The binder covered a surface of the signal recognition particle 19 kDa protein from a Candidatus Bathyarchaeota archaeon that was formed by two helices and nearby loops and strands. Exposed hydrophobic side chains lay there among acidic and basic ones.

Target sequence: MADRVLKRPGKALIWPVNIDLTKTAGQGRKIRRELCVATPKLQEISRAAESLGLEYEVHKDASRPNSWWDKTGYIIVDKRHNSKRKILEMLASEIKRLRSA

The binder was a nanobody of 121 residues, numbered here sequentially along the chain.

Starting sequence: QVQLQESGGGVVGPGGSLRLACAFSGRVLDNTELAWFRQTPGEERDFVAAILGALGFTSYGDFVEGRFTITRDNAKNTVNLQMNFLKPEDTADYYCAAKIPGKFDGDYDYWGQGTQVTVSS

Predicted starting complex, target first:
Amino acid sequence: MADRVLKRPGKALIWPVNIDLTKTAGQGRKIRRELCVATPKLQEISRAAESLGLEYEVHKDASRPNSWWDKTGYIIVDKRHNSKRKILEMLASEIKRLRSA
Amino acid sequence: QVQLQESGGGVVGPGGSLRLACAFSGRVLDNTELAWFRQTPGEERDFVAAILGALGFTSYGDFVEGRFTITRDNAKNTVNLQMNFLKPEDTADYYCAAKIPGKFDGDYDYWGQGTQVTVSS
């Protein structure tokens, strides 16, 4: 399993690699590279979630099972009316916006 | 404190179009989710559409099937629902709603009084 599967309905687990344009799909990227951002940090993702009004939890220093040495952390987001793919796209787009501010 | 007022409901034939507007007063920020719901008597409210974030990300209920478009006009403090190709099944009371982030209760915080849409043959 490339990414941890969240067992709580209505929520999604978001790793920085999921929206990182420097990574391949095999490494954990989950949306097209054109929609991603370079080397996103967990704090940028949580700030984007906050700016979007998403309900989220931050889990620092956790690592993905297939990348245990890389403790990037992750967030859990309430998807509400969106798919995980949509959530990832929104977070990436918001990070781009916040970086440009 | 946000107040919401819907308008634009009415009677239209099948295949017709209506544009609903929701005027909001009070402080509404880019991180306030604005949404439309609909309800028929004796049924639970159905999610129609939502718009969120400064970039205006949108979501739609499955039954919309590309026929409705939600938009937000920050200059006019409105959120609109363009409804095209209306079917009798779209007959309902339509409600505007707003969710303020950070509440974690899953419910929308503010609701309008509703506007009736009737699609009759």

Its CDR2 loop lay against the target helices around Leu52, Met90 and Arg97, while CDR3 met the loops bearing Glu55 and Arg80. All structures and effects described here came from computational prediction, not measurement. Each variant was built on and compared with the reference, the best design up to that point.

## Variant 1: S59Q

S59Q in CDR2 was predicted to be severely damaging. Binder Ser59 had hydrogen-bonded to target Asn82, and with glutamine the nanobody could not be placed reliably. Glutamine can also form hydrogen bonds, so its greater length may have been the obstacle.

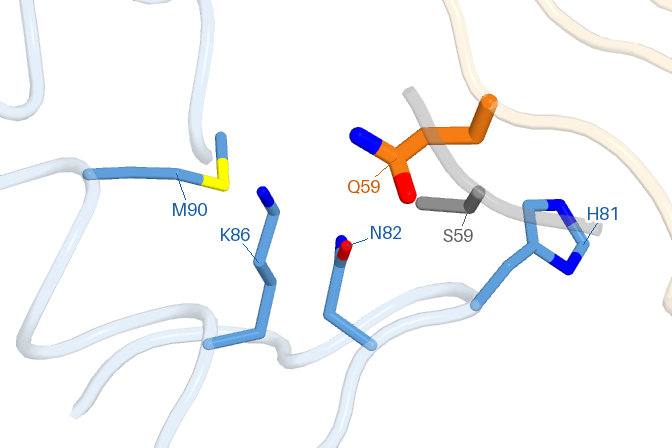
S59Q is shown near target Asn82 and Lys86, with the old side chain gray, the new one orange and target residues blue. In every panel, a dashed line is a polar contact in that particular model; the discussion ignores those that don't recur across predictions.

## Variant 2: Y108Q

The CDR3 substitution Y108Q gave a large predicted loss. Binder Tyr108 had made a hydrogen bond to target His81, whereas the variant had no dependable binding geometry. A shorter, flexible amide probably could not stand in for a hydroxyl held out on a rigid ring.

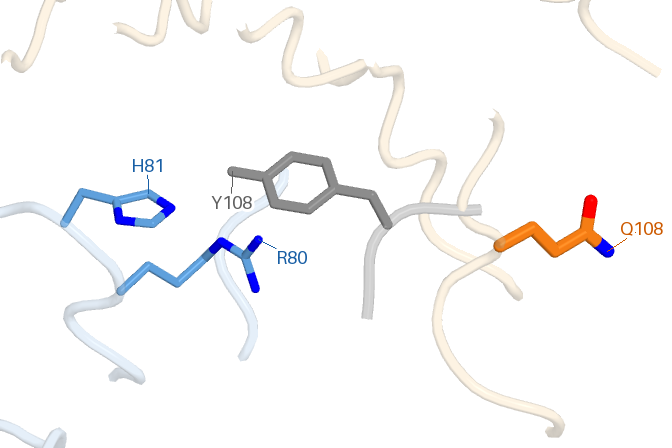
Y108Q is overlaid on the reference pose beside target Arg80 and His81.

## Variant 3: F57L

With F57L in CDR2, the nanobody was predicted to bind far worse. Its Phe57 had rested against target Leu52, Met90 and Ser93, and the leucine variant's position was uncertain. Hydrophobicity alone seemed insufficient for a patch that may need the breadth of an aromatic ring.

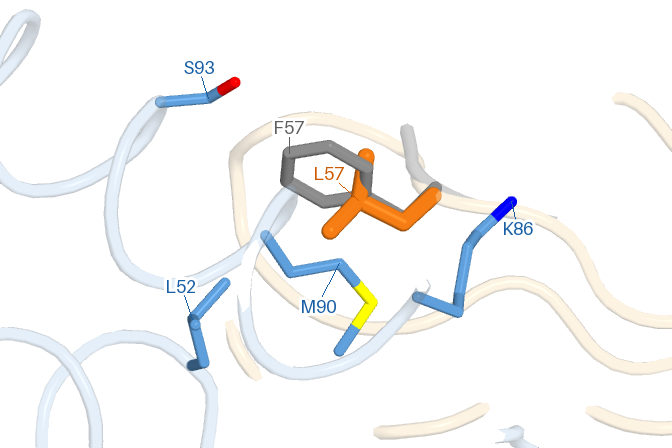
F57L is overlaid on the reference pose among target Leu52, Met90 and Ser93.

## Variant 4: A54E, S59F, G106Q

Combining A54E and S59F in CDR2 with G106Q in CDR3 was predicted to be highly damaging. In the reference, Ala54 lay against target Arg97, Ser59 bonded to Asn82 and Gly106 grazed Arg80. No credible complex emerged to show which of the three larger side chains was responsible.

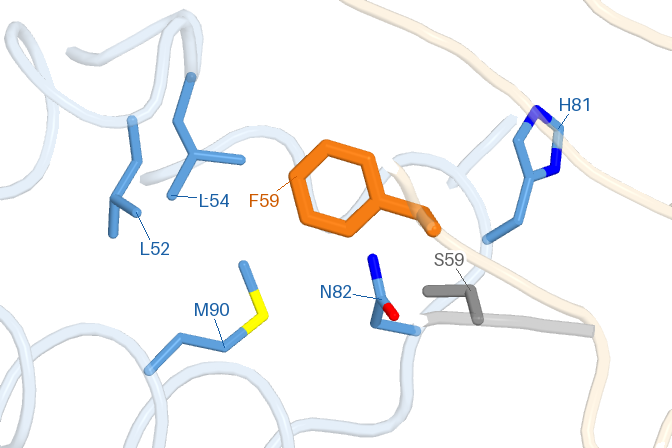
S59F is shown near target His81, Asn82 and Met90.

## Variant 5: L52W, F57S, G102Y

A large predicted loss followed L52W and F57S in CDR2 together with G102Y in CDR3. Binder Leu52 and Phe57 had both contacted the target's own Leu52, while Gly102 had skimmed target Glu55. The variant could not be positioned with confidence. Reshaping the hydrophobic contact was a plausible cause, although the effects could not be separated.

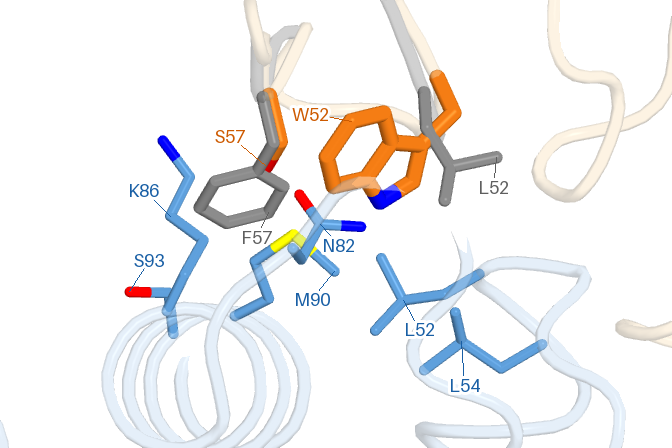
L52W and F57S are overlaid on the reference pose near target Leu52, Met90 and Ser93.

## Variant 6: G53A, S59K, G106L

The variant carrying G53A, S59K and G106L was predicted to bind much worse. The two binder glycines had only brushed target Leu52 and Arg80, respectively, and the new arrangement was unresolved. Losing the Ser59 bond to target Asn82 might have sufficed, but replacing glycines can also strain a loop.

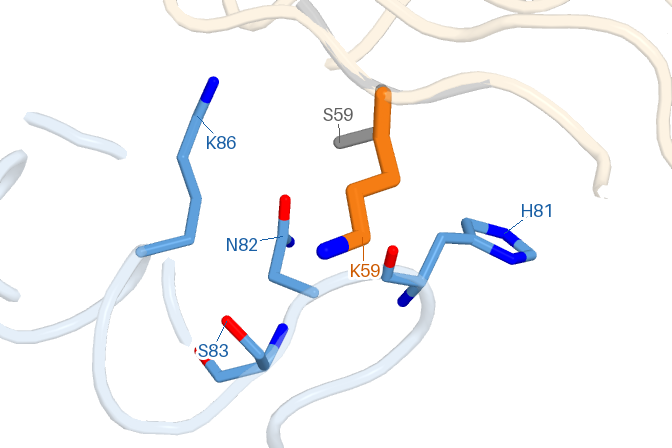
S59K is overlaid on the reference pose near target Asn82 and Lys86.

## Variant 7: L55V

L55V in CDR2 was predicted to be tolerated. Binder Leu55 had leaned on target Ser93 and Arg97, whereas the shorter valine scarcely reached Glu94 and Arg97, and binder Ala54 lost its packing on Arg97. Two new contacts may have compensated: binder Asn31 bonded to the target Glu50 backbone, and Phe104 met target Ile76. The starting design remained the reference.

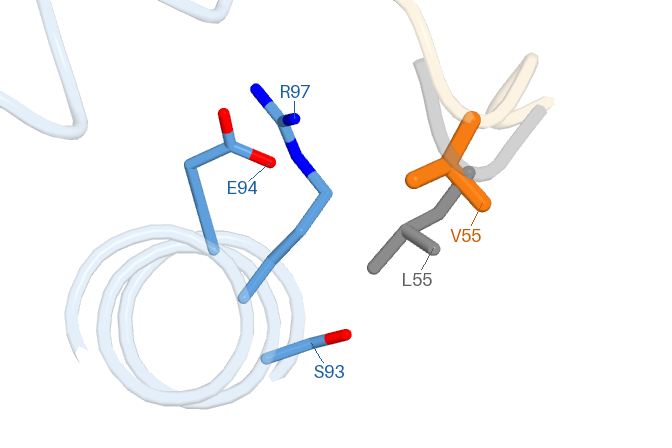
L55V is shown beside target Ser93, Glu94 and Arg97.

## Variant 8: F104I

The CDR3 substitution F104I left predicted binding about the same and was not retained. Binder Phe104 had lain against target Glu55 and made a backbone hydrogen bond to it, while isoleucine kept only a glancing contact. Those interactions apparently contributed little in this background.

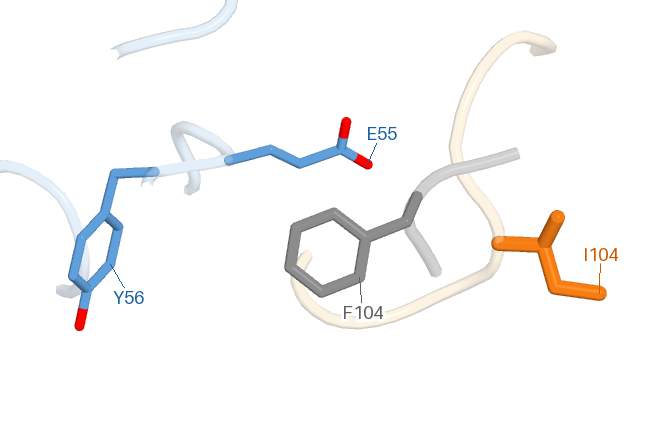
F104I is shown beside target Glu55 and Tyr56.

## Variant 9: P101L

For P101L, also in CDR3, the predicted loss was large. Binder Pro101 had sat against target Gly53, and no reliable complex was obtained with leucine. Proline may have held the loop in shape, or its compact ring may have suited the close approach that a glycine allows.

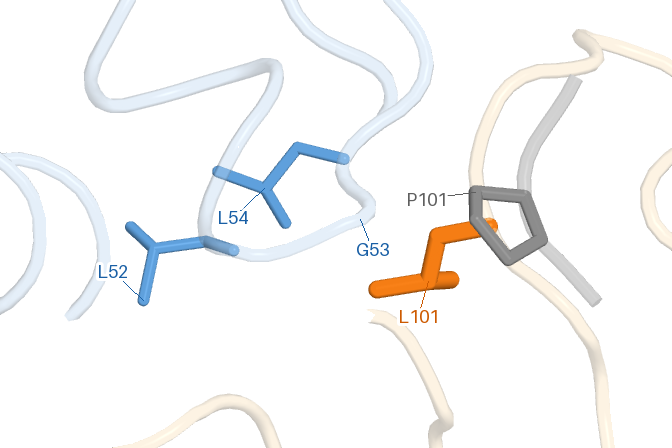
P101L is overlaid on the reference pose near target Leu52, Gly53 and Leu54.

## Variant 10: L55Q

L55Q was predicted to be advantageous. Where leucine had offered only packing, binder Gln55 hydrogen-bonded to the backbone and side chain of target Ser93 and to Glu94, while still lying against Arg97. A long, neutral amide evidently suited this polar stretch of helix, even though binder Ala54 drew away from Arg97. This variant became the reference.

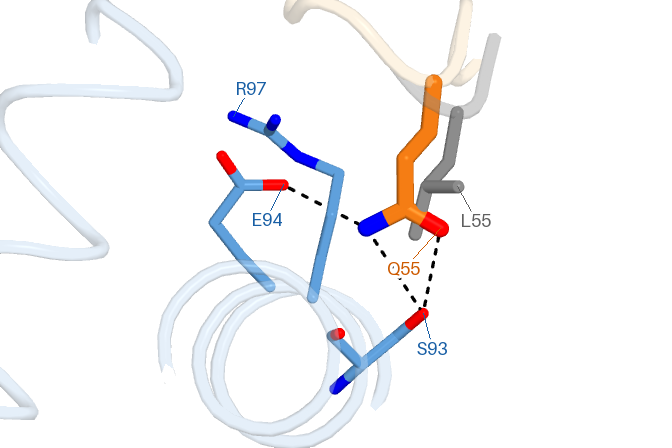
L55Q is shown with target Ser93, Glu94 and Arg97.

## Variant 11: K103F

K103F in CDR3 was predicted to be neutral and was not carried forward. The backbone hydrogen bond from binder Lys103 to target Glu55 gave way to a marginal contact. Neither that bond nor the positive charge appeared essential.

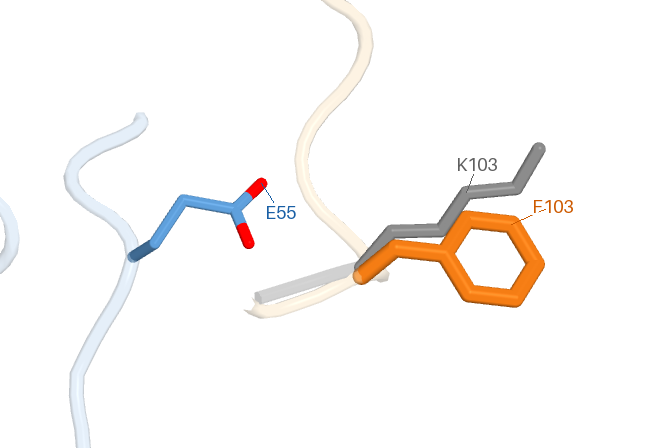
K103F is shown beside target Glu55.

## Variant 12: Q55T

The Q55T variant was predicted to bind worse. Threonine lost the glutamine's hydrogen bonds and only grazed target Ser51, Leu52, Glu94 and Arg97, while binder Phe57 parted from Ser93. New packing of binder Asn31 on target Gly53, and of Phe104 on Ile76, did not make up the difference. Polarity seemed of little use here without reach.

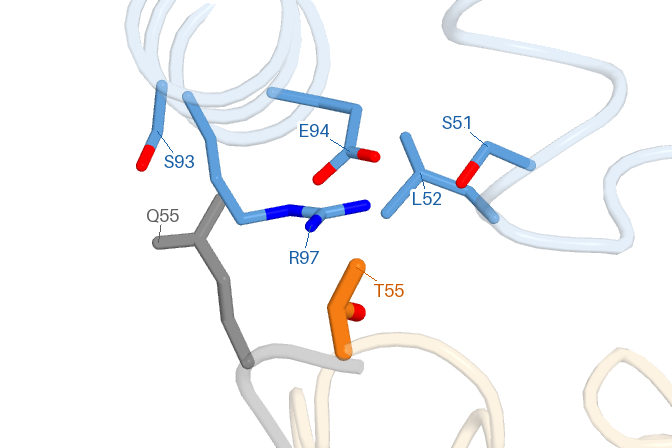
Q55T is shown near target Leu52, Ser93, Glu94 and Arg97.

## Variant 13: E33Q

E33Q in CDR1 brought a predicted gain and gave the new reference. Binder Glu33 had formed a salt bridge with target Arg80, whereas glutamine hydrogen-bonded to the backbone of target Gly53. An amide can donate a hydrogen bond, which a charged carboxylate cannot, and it costs less to remove from water. These advantages may have outweighed the lost ion pair.

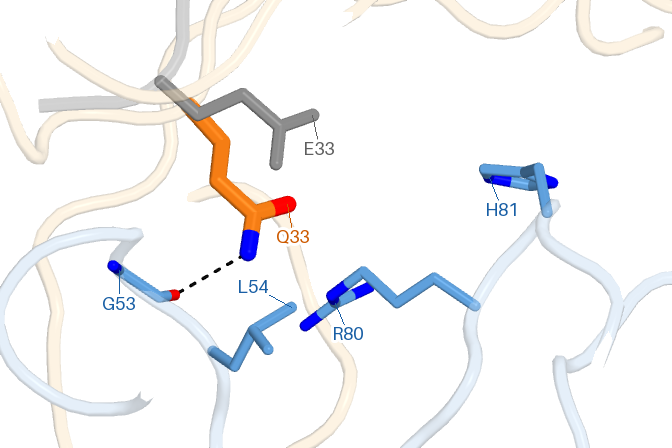
E33Q is shown with target Gly53 and Arg80.

## Variant 14: A54V, D105S, G106S

Together, A54V in CDR2 and D105S and G106S in CDR3 were predicted to improve binding. Binder Val54 packed against target Arg97, which alanine had hardly reached. Asp105 had stood close to the similarly charged target Glu55, whereas Ser105 made backbone hydrogen bonds to Glu55 and Arg80. Position 106 lost its own backbone bond to Arg80, and binder Asn31 gained contact with target Gly53.

Relieved repulsion and fuller packing could both have helped, but no substitution was tested alone. All three passed into the reference.

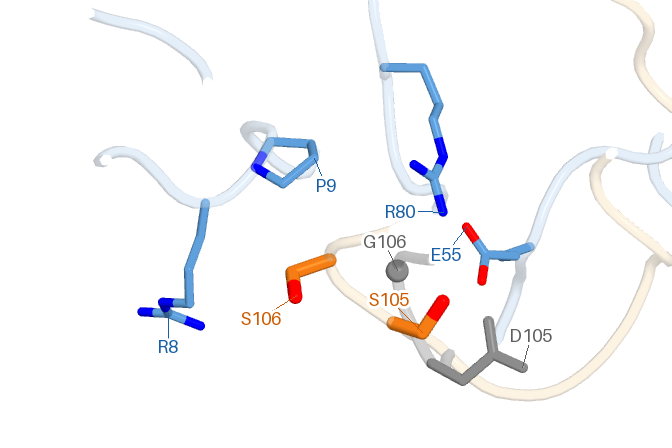
D105S and G106S are shown near target Glu55 and Arg80.

## Variant 15: Q55D

Q55D was predicted to be strongly damaging. Aspartate formed a salt bridge with target Arg97, but it gave up the glutamine's hydrogen bonds and placed a negative charge next to target Glu94. The lost bonds and the repulsion probably cost more than the ion pair returned.

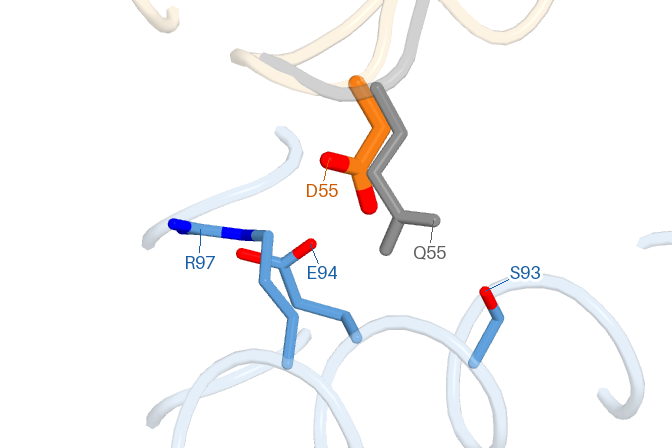
Q55D is shown with target Ser93, Glu94 and Arg97.

## Variant 16: S105Y

S105Y was predicted to be tolerated, without a gain, so serine was kept. In place of serine's bonds to target Glu55 and Arg80, tyrosine hydrogen-bonded to the Pro9 backbone, packed against Gly10, Lys11 and Asp78, and made a backbone bond to Asp78. Binder Gly102 and Ser106 took over backbone bonding to Glu55 and Arg80, respectively. The contacts did not explain why this wider footprint brought no benefit.

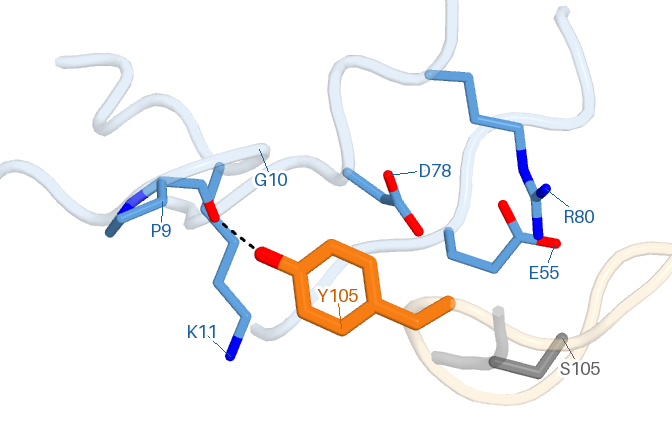
S105Y is shown among target Pro9, Gly10, Lys11 and Asp78.

## Variant 17: N31Q, S59R, Y108W

The combination of N31Q, S59R and Y108W produced a large predicted loss and no trustworthy model of the complex. Each replaced a hydrogen-bonding binder residue: Asn31 of CDR1 had engaged the target Glu50 backbone, Ser59 had engaged Asn82, and Tyr108 had engaged His81. This variant could not distinguish their contributions.

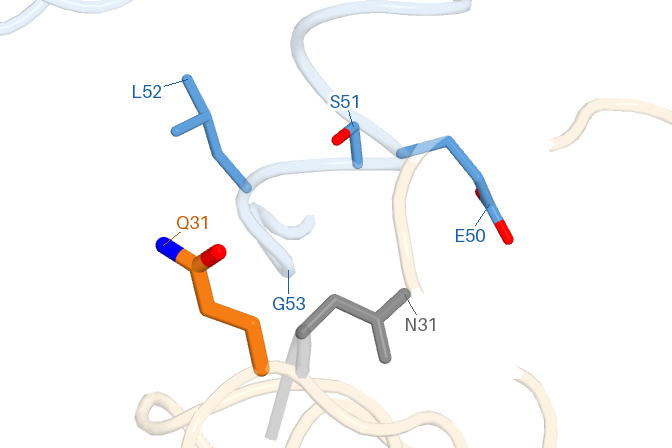
N31Q is shown near target Glu50, Ser51 and Gly53.

## Variant 18: S59R

On its own, S59R was predicted to bind far worse, and the nanobody's placement was again uncertain. It could therefore have accounted for the preceding loss by itself. Every replacement tried for Ser59 was larger and accompanied a large predicted loss, suggesting that the site beside target Asn82 required a small side chain.

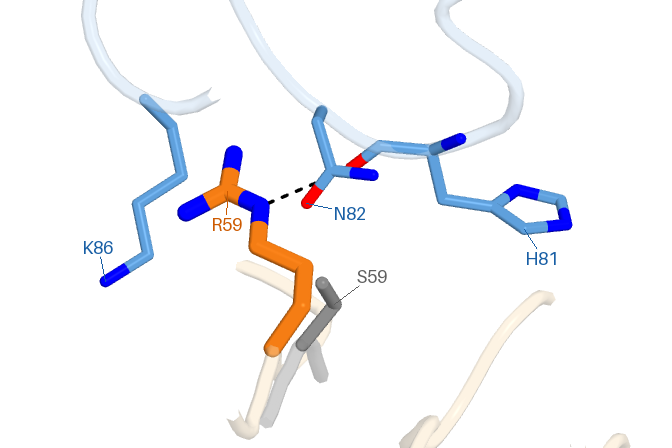
S59R is shown near target His81, Asn82 and Lys86.

## What the target favored

The best design was variant 14, which differed from the start by E33Q, A54V, L55Q, D105S and G106S. It was predicted to bind far better than the starting nanobody, with a confidently modelled interface.

Final sequence: QVQLQESGGGVVGPGGSLRLACAFSGRVLDNTQLAWFRQTPGEERDFVAAILGVQGFTSYGDFVEGRFTITRDNAKNTVNLQMNFLKPEDTADYYCAAKIPGKFSSDYDYWGQGTQVTVSS

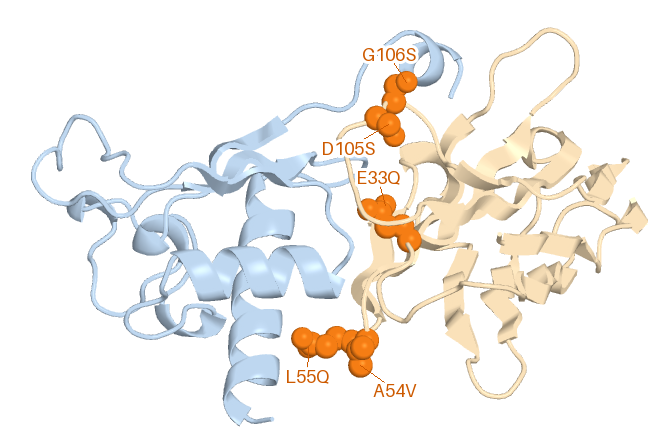
The final complex is shown with the target pale blue, the binder pale orange and the side chains that differ from the start as orange spheres.

The predictions favored keeping four binder residues: aromatic Phe57 against target Leu52 and Met90, small Ser59 at Asn82, compact Pro101 on Gly53 and the Tyr108 hydroxyl at His81. Around these, they favored neutral hydrogen-bonding groups, with Gln55 reaching target Ser93 and Glu94 and Gln33 meeting the Gly53 backbone. Val54, Ser105 and Ser106 were supported only as a set. Positions 103 to 105 accepted quite different side chains, although 104 was tested only before its phenylalanine had spread across the target strands.

The predictions argued against enlarging position 59, removing the ring at 57, or replacing Gln55 with a short polar residue. Acidic side chains near target Glu94, and possibly Glu55, also appeared best avoided, and a salt bridge to one of this target's arginines was no assurance of better predicted binding.